# A minibinder against a BclA C-terminal domain-containing protein

The target, from Sporolactobacillaceae: MVDLAVTGTPIPLPLTAPILVTECVRISPTGGLIVQEAGDYLIQFTASVLVVSATGGLSVYADSRFLGNAGPLSALGLANFAQIVRLKEGDLIQVVAEGPIAAGVLGQGTLTVARLG

The starting binder: GPPVYEEDPRDPDALRRVIARKREEIAAYERRYAEAARDPNTPEIILLFLLAIIAHNRQHLATLEAFLEAMGDKGIPPPVILRMPPFDLDDLLQ

Co-folded model of the target and the binder:
């Protein structure tokens, strides 16, 4: 369970536990997935979120490229993101908690990625 | 905490086992919600958080079922699935 109180430095989510991992990616020790082959990828993220007050959120990146938010964080909900995006070898797919988030908890979160071509 | 179940993506039944485990987890969370909801001392915020956990898992299950169908019918490669480390829900409910 991840504390989502974010007032300063963004916090990368610890997406490190494999369920299924293929050769097109590697797990980053800081959380997320490192692309091993250039291609078109479907990136999907879902999480259970409990937030008291926030104007920030959960942001999805490929390296420094902002891909989008996993939806607006309100009082309680499901964080959700899905995009098809072209990625390069070495890109780090990462989900980052970015402030301001006054108080919150992220319970469970799952990053699902498929290479389409 | 809960056991780690990494599957071999080359096994054609790997995603089916992931889906089966997720269905069992959802059923277990639904039972825990029902028990917590009957206890008048359970804080409302805990009940709402359990519902969020159930909703997250149901959405992920639907995604995995769609991938299973696409793999068989359309030759789409298996998905990569990575999660946050598990937490002990009993710590939340104490």
């Amino acid at each position: 369970m991840v504390d989502l109180a974010v007032t300063g430095t963004p916090i990368p989510l610890p997406l490190t536990a494999p369920i299924l991992v293929t050769e097109c990616v590697r797990i980053s020790p800081t959380g997320g997935l490192i692309v091993q082959e250039a291609g078109d990828y479907l990136i999907q993220f879902t999480a259970s979120v409990l937030v008291v007050s926030a104007t920030g959120g959960l942001s999805v990146y490929a390296d420094s490229r902002f891909l989008g938010n996993a939806g607006p964080l309100s009082a309680l909900g499901l964080a959700n993101f899905a995009q098809i995006v072209r990625l390069k070898e070495g890109d780090l797919i990462q989900v980052v908690a970015e402030g301001p988030i006054a108080a919150g908890v992220l319970g469970q979160g799952t990053l699902t990625v498929a290479r389409l071509g | 905490g809960p056991p780690v179940y990494e599957e071999d993506p080359r096994d054609p039944d790997a995603l089916r086992r992931v889906i089966a485990r997720k269905r069992e987890e959802i059923a277990a969370y639904e039972r825990r919600y029902a028990e917590a909801a009957r206890d008048p001392n359970t804080p409302e915020i805990i009940l709402l958080f359990l519902l969020a956990i159930i909703a997250h898992n149901r959405q992920h299950l639907a995604t995995l079922e769609a991938f299973l169908e696409a793999m068989g019918d359309k030759g789409i490669p298996p998905p990569v699935i990575l999660r946050m480390p598990p937490f002990d829900l009993d710590d939340l409910l104490q």

The site consists mainly of the target's strands, with parts of its loops. The binder's lone strand, residues 80–83, pairs with the target's backbone, while helix 2 lies across a face that includes the target's Gln44, Thr46 and Thr112. Helix 1 and the loops make further contacts.

All structures and binding outcomes here come from prediction rather than measurement. Each mutant is compared with the baseline, the best design up to that point, which carries forward until a mutant scores above it.

## The strand and outlying loops

What does R83V + M84S do at the end of the binder's strand? The predicted result is essentially unchanged. Val83 keeps arginine's backbone hydrogen bonds to the target's Thr16 and Ala17. Ser84 gives up methionine's packing against the target's Val2, Pro14, Leu15 and Leu106, but adds a hydrogen bond to the backbone of its Gly109, which may compensate.

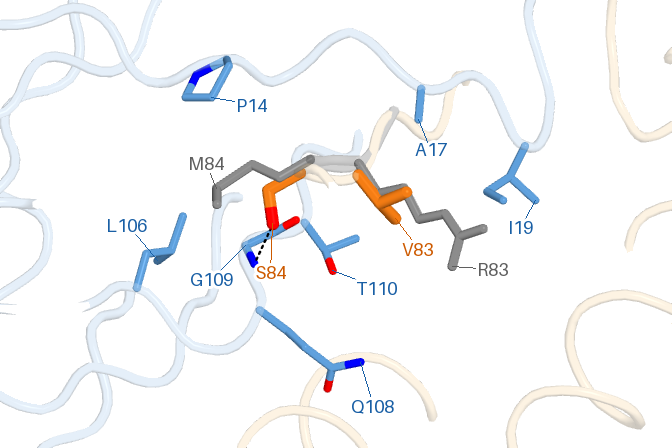
R83V + M84S near the target's Ala17, Ile19 and Gly109, with old side chains gray, new ones orange and target residues blue. Only one of the repeated predictions is pictured each time, with dashes for its possible hydrogen bonds; the text goes by what most predictions agree on, which may be fewer bonds.

How does R21L + F87N, in helix 1 and the C-terminal loop, compare? It scores far below the baseline. Neither residue at binder position 21 makes steady target contact. Phe87 rests on the target's Met1, Gly107 and Gln108, whereas Asn87 holds only Met1. Losing the ring is a plausible cause, though R21L could affect the binder's fold.

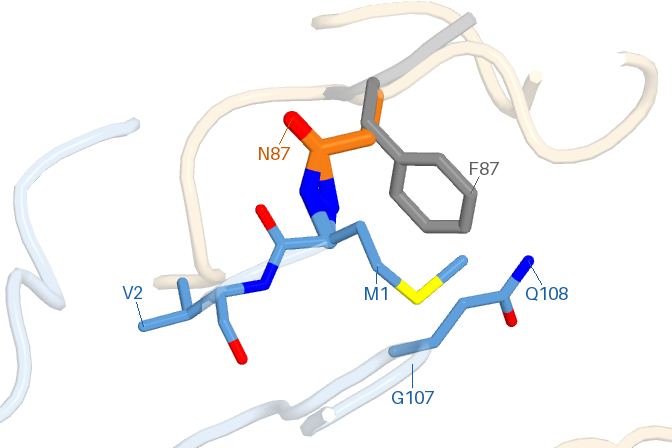
F87N beside the target's Met1, Gly107 and Gln108.

What follows from P9G + A52G, in the N-terminal loop and helix 2? A predicted gain makes this mutant the baseline. Pro9 packs against the target's Thr22; flexible Gly9 instead bonds to the backbone of its Val21, as binder Glu7 now does too. Binder Arg10 gains a salt bridge to the target's Glu23. Position 52 only grazes the target before and after, and either glycine could be responsible.

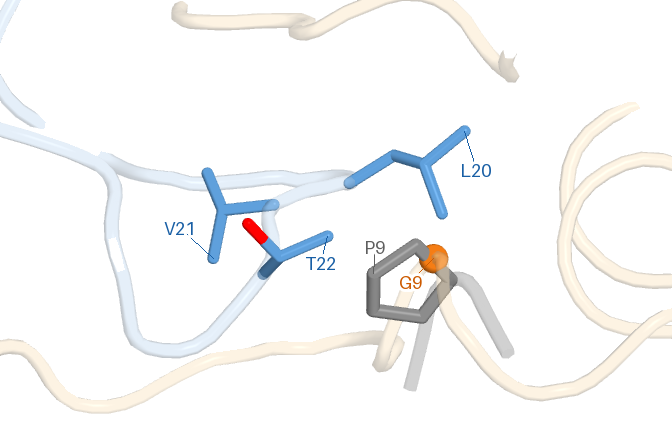
P9G beside the target's Leu20, Val21 and Thr22.

## Helix 2 and the strand

How does G52D + L82V fare? The calculation disfavors it. Binder Asp52 presses against the target's Ser48, Leu76 and Gly77 and bonds to its Val49 backbone, perhaps at the cost of burying a charge. In the strand, the shorter Val82 gains other neighbors but loses leucine's contacts with the target's Pro18 and Gly32. The Arg10 salt bridge also disappears.

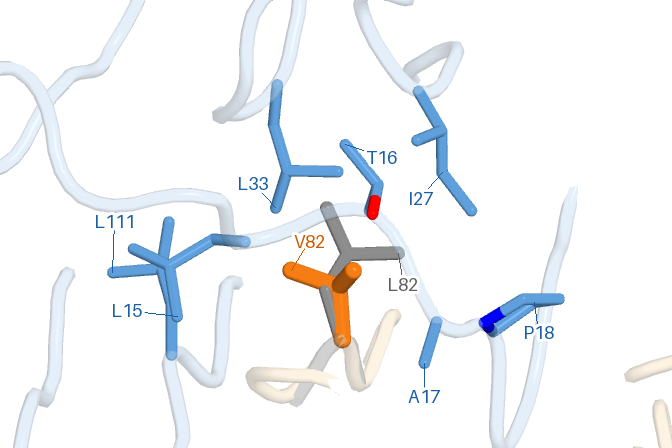
L82V among the target's Leu15, Pro18, Ile27 and Leu33.

What about L64A + R83K? This mutant scores below the baseline. Ala64 loses leucine's marginal contact with the target's Thr112, and binder His60 loses its hydrogen bond to the same threonine. Lys83 preserves the strand's backbone pairing. Leu64 may help position helix 2, although the substitutions are not tested separately.

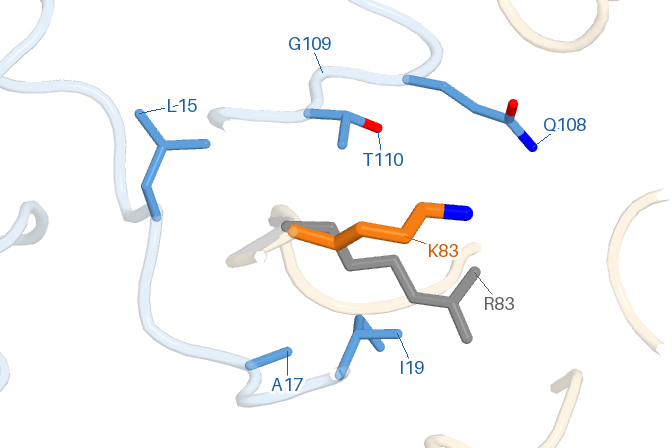
R83K near the target's Ala17, Ile19 and Thr110.

What happens with F67L alone, in helix 2? It is favored by the calculation and becomes the baseline. Leucine keeps the ring's contacts with the target's Leu42 and Ala114 but leaves its Thr112. Binder His60 and Thr63 gain hydrogen bonds to the target's Thr110 and Gln44, respectively. A smaller hydrophobic side chain seems to let the helix settle against this polar face.

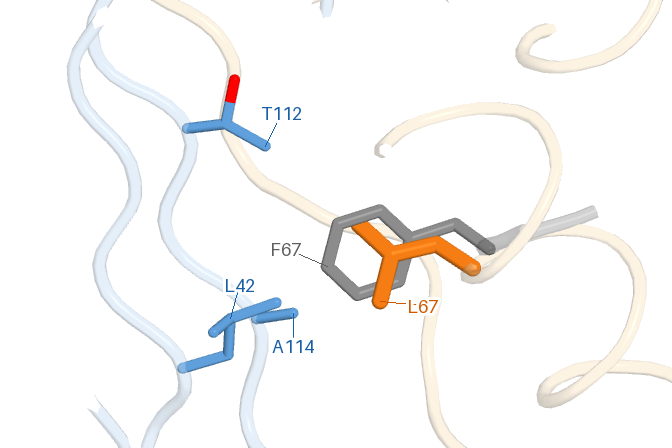
F67L beside the target's Leu42, Thr112 and Ala114.

How does D8T + P79Y, in the N-terminal loop and just before the strand, perform? The predicted loss is large. Thr8 engages the target's Leu20 and Val21, which aspartate only brushes. Tyr79 keeps proline's packing on the target's Leu20 and Ala114 and adds backbone bonding to its Thr22. However, binder Glu7 loses its backbone bonds to the target's Ile19 and Val21, suggesting that either substitution may displace the loop.

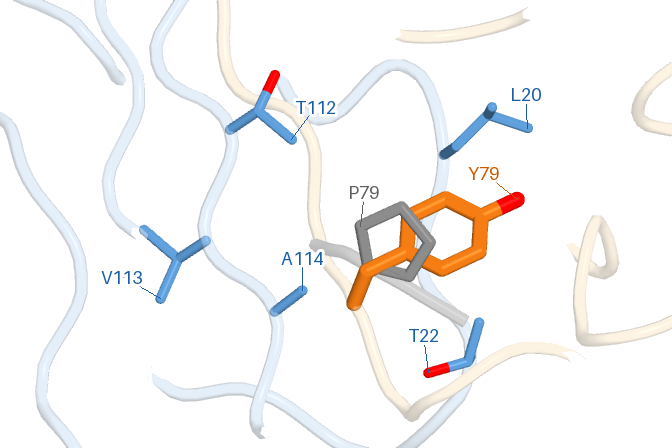
P79Y near the target's Leu20, Thr22 and Ala114.

Does I45H, in helix 2, make a difference? It scores level with the baseline. Histidine packs on the target's Leu50 just as isoleucine does, so this contact apparently tolerates a more polar partner.

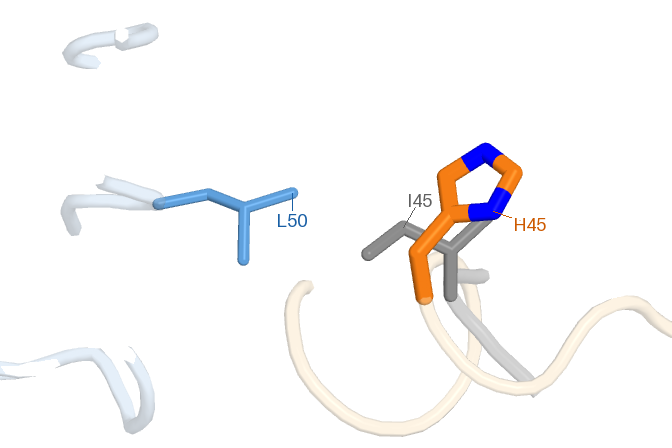
I45H against the target's Leu50.

Where does G52R + P79A land? It falls far below the baseline. Bulky Arg52 reaches the target's Leu76 and Gly77 and may crowd the helix. Ala79 loses proline's contact with the target's Leu20 and bonds to its Thr22, while binder Pro78 pairs with the target's Arg115 backbone. The approach to the strand appears rearranged, but either substitution could carry the cost.

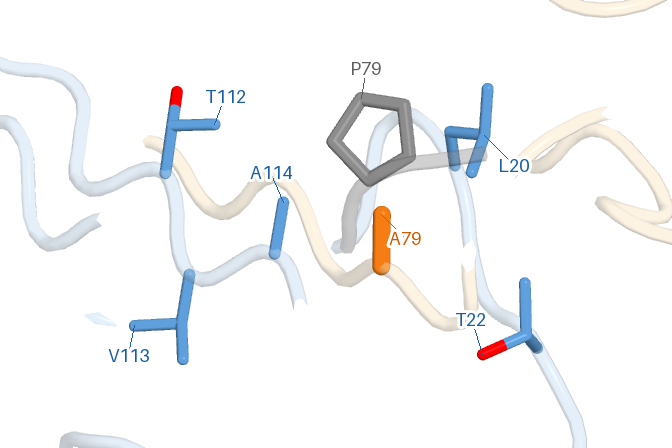
P79A near the target's Leu20, Thr22 and Ala114.

What is the effect of I45M + R83N? The calculation shows no clear preference. Met45 still rests on the target's Leu50. Asn83 retains the backbone bonds to the target's Thr16 and Ala17 and adds a hydrogen bond to its Thr110, while binder His60 loses its own. Position 83 seems to contribute mainly through its backbone.

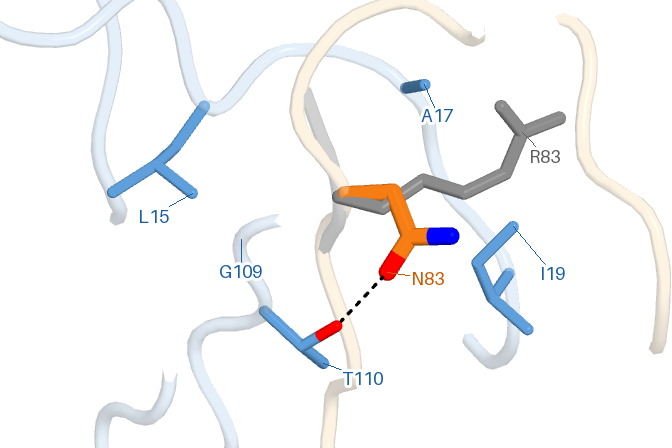
R83N near the target's Ala17, Ile19 and Thr110.

## The N-terminal loop

What comes of Y5R + E6M? There is no appreciable predicted change. Arg5 loses tyrosine's packing on the target's Val21. Met6 picks up that contact and packs on the target's Pro18, but lacks glutamate's backbone bond to it. These contacts may simply offset one another.

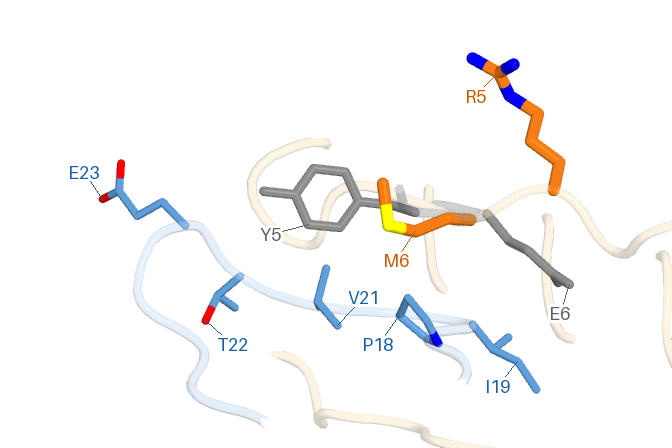
Y5R + E6M near the target's Pro18, Ile19 and Val21.

And E7Y + G9P, which restores the original proline? It scores about the same as the baseline. Both binder positions lose their backbone bonds to the target's Val21, and position 7 also loses its bond to the target's Ile19. Those bonds therefore look dispensable, which weakens them as an explanation for the earlier predicted gain and loss.

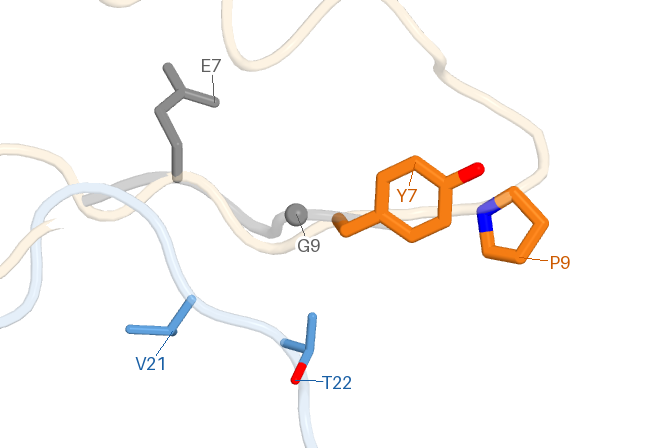
E7Y + G9P near the target's Val21 and Thr22, with the old binder laid onto the new pose.

## Around the strand and the chain ends

How does I45M + P79H compare? The calculation strongly disfavors it. Met45 keeps the contact with the target's Leu50 and was tolerated earlier, which points to His79. Histidine preserves packing on the target's Leu20 and Ala114, yet bonding to its Thr22 and Arg115 appears again, and binder Ile76 leaves the target's Leu116. Proline's rigid backbone may matter more than its packing.

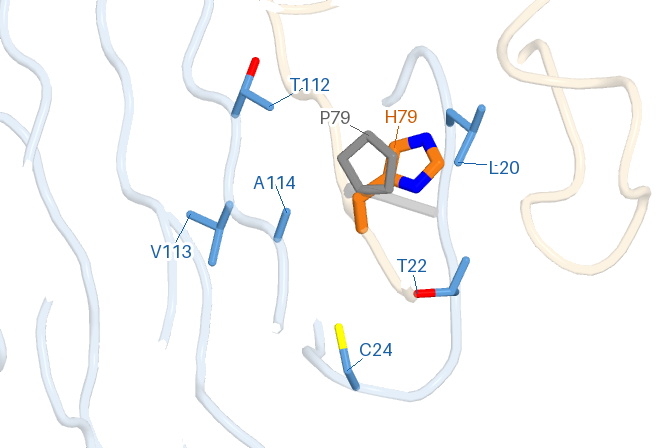
P79H near the target's Leu20, Thr22 and Ala114.

What does P77E do in the same loop? The mutant roughly ties with the baseline. Pro77 only skims the target's Arg115. Glu77 sits near the target's like-charged Glu37, with no evident penalty, perhaps because the position is peripheral.

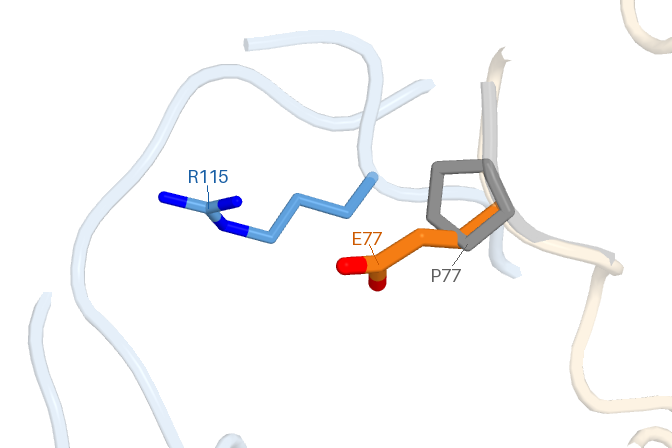
P77E near the target's Arg115.

How does P79N + L82I score? It shows a large predicted loss. Asn79 leaves the target's Leu20, and the bonds to its Thr22 and Arg115 recur, as with every replacement of Pro79. Ile82 stays in leucine's hydrophobic pocket but loses the target's Pro18. The pattern implicates position 79, without clearing isoleucine.

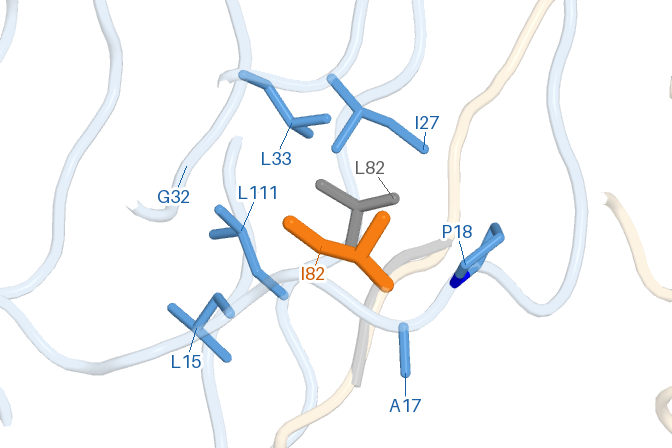
L82I among the target's Leu15, Pro18, Ile27 and Leu33.

What results from L67I + M84L, in helix 2 and just past the strand? The mutant scores above the baseline and replaces it. Ile67 keeps the contacts with the target's Leu42 and Ala114. Leu84 still packs on the target's Pro14, Leu15 and Leu106, trading its Leu13 and Gln108 for Val2 and Gly109. The branched side chains may fit better, but the contacts do not show which substitution helps.

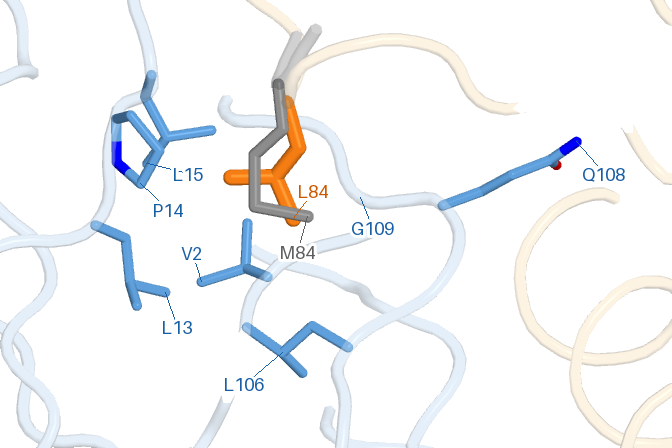
M84L among the target's Val2, Pro14, Leu15 and Leu106.

Does V4L, near the N-terminus, matter? The prediction hardly moves. Val4 has only a glancing contact with the target's Pro18, and Leu4 has no steady one, so little is at stake.

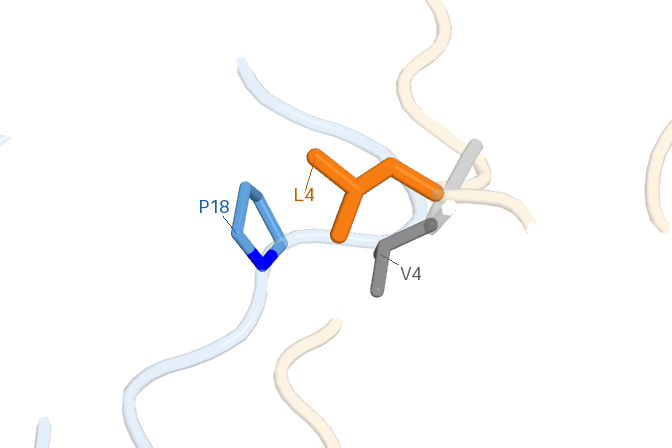
V4L near the target's Pro18.

## The whole interface

The best design carries P9G + A52G + F67I + M84L. It scores far above the starting binder, and its interface is predicted with confidence.

Its sequence: GPPVYEEDGRDPDALRRVIARKREEIAAYERRYAEAARDPNTPEIILLFLLGIIAHNRQHLATLEAILEAMGDKGIPPPVILRLPPFDLDDLLQ

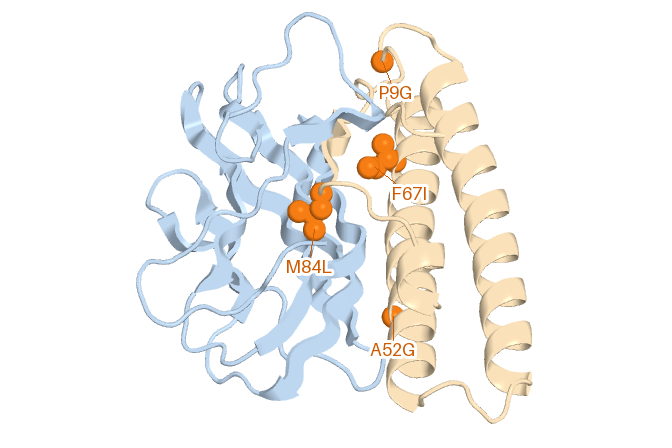
The final complex, with the target pale blue, the binder pale orange and side chains that differ from the start as orange spheres.

The predictions favor a binder strand paired with the target's backbone, with hydrophobic Val80, Ile81 and Leu82 packed against the target. They favor proline at binder position 79: every mutant replacing it scores far lower, although each carries another substitution. Beyond the strand, leucine suits position 84, though a serine mutant is tolerated, and aromatic Phe87 appears worth keeping.

On helix 2, the modelled interface rests on polar His56, Asn57, His60 and Thr63, which bond to the target's threonines and glutamines, and on Phe49 against the target's Leu50; none of these is varied. The predictions favor leucine or isoleucine over phenylalanine at position 67, and favor designs with glycine at 52 and leucine at 64. Binder positions 4–7, 45, 77 and 83 look permissive. The choices to avoid, on the evidence of paired substitutions, are replacing Pro79, putting a charged side chain at 52, swapping Leu82 for valine or isoleucine, and removing the ring at 87.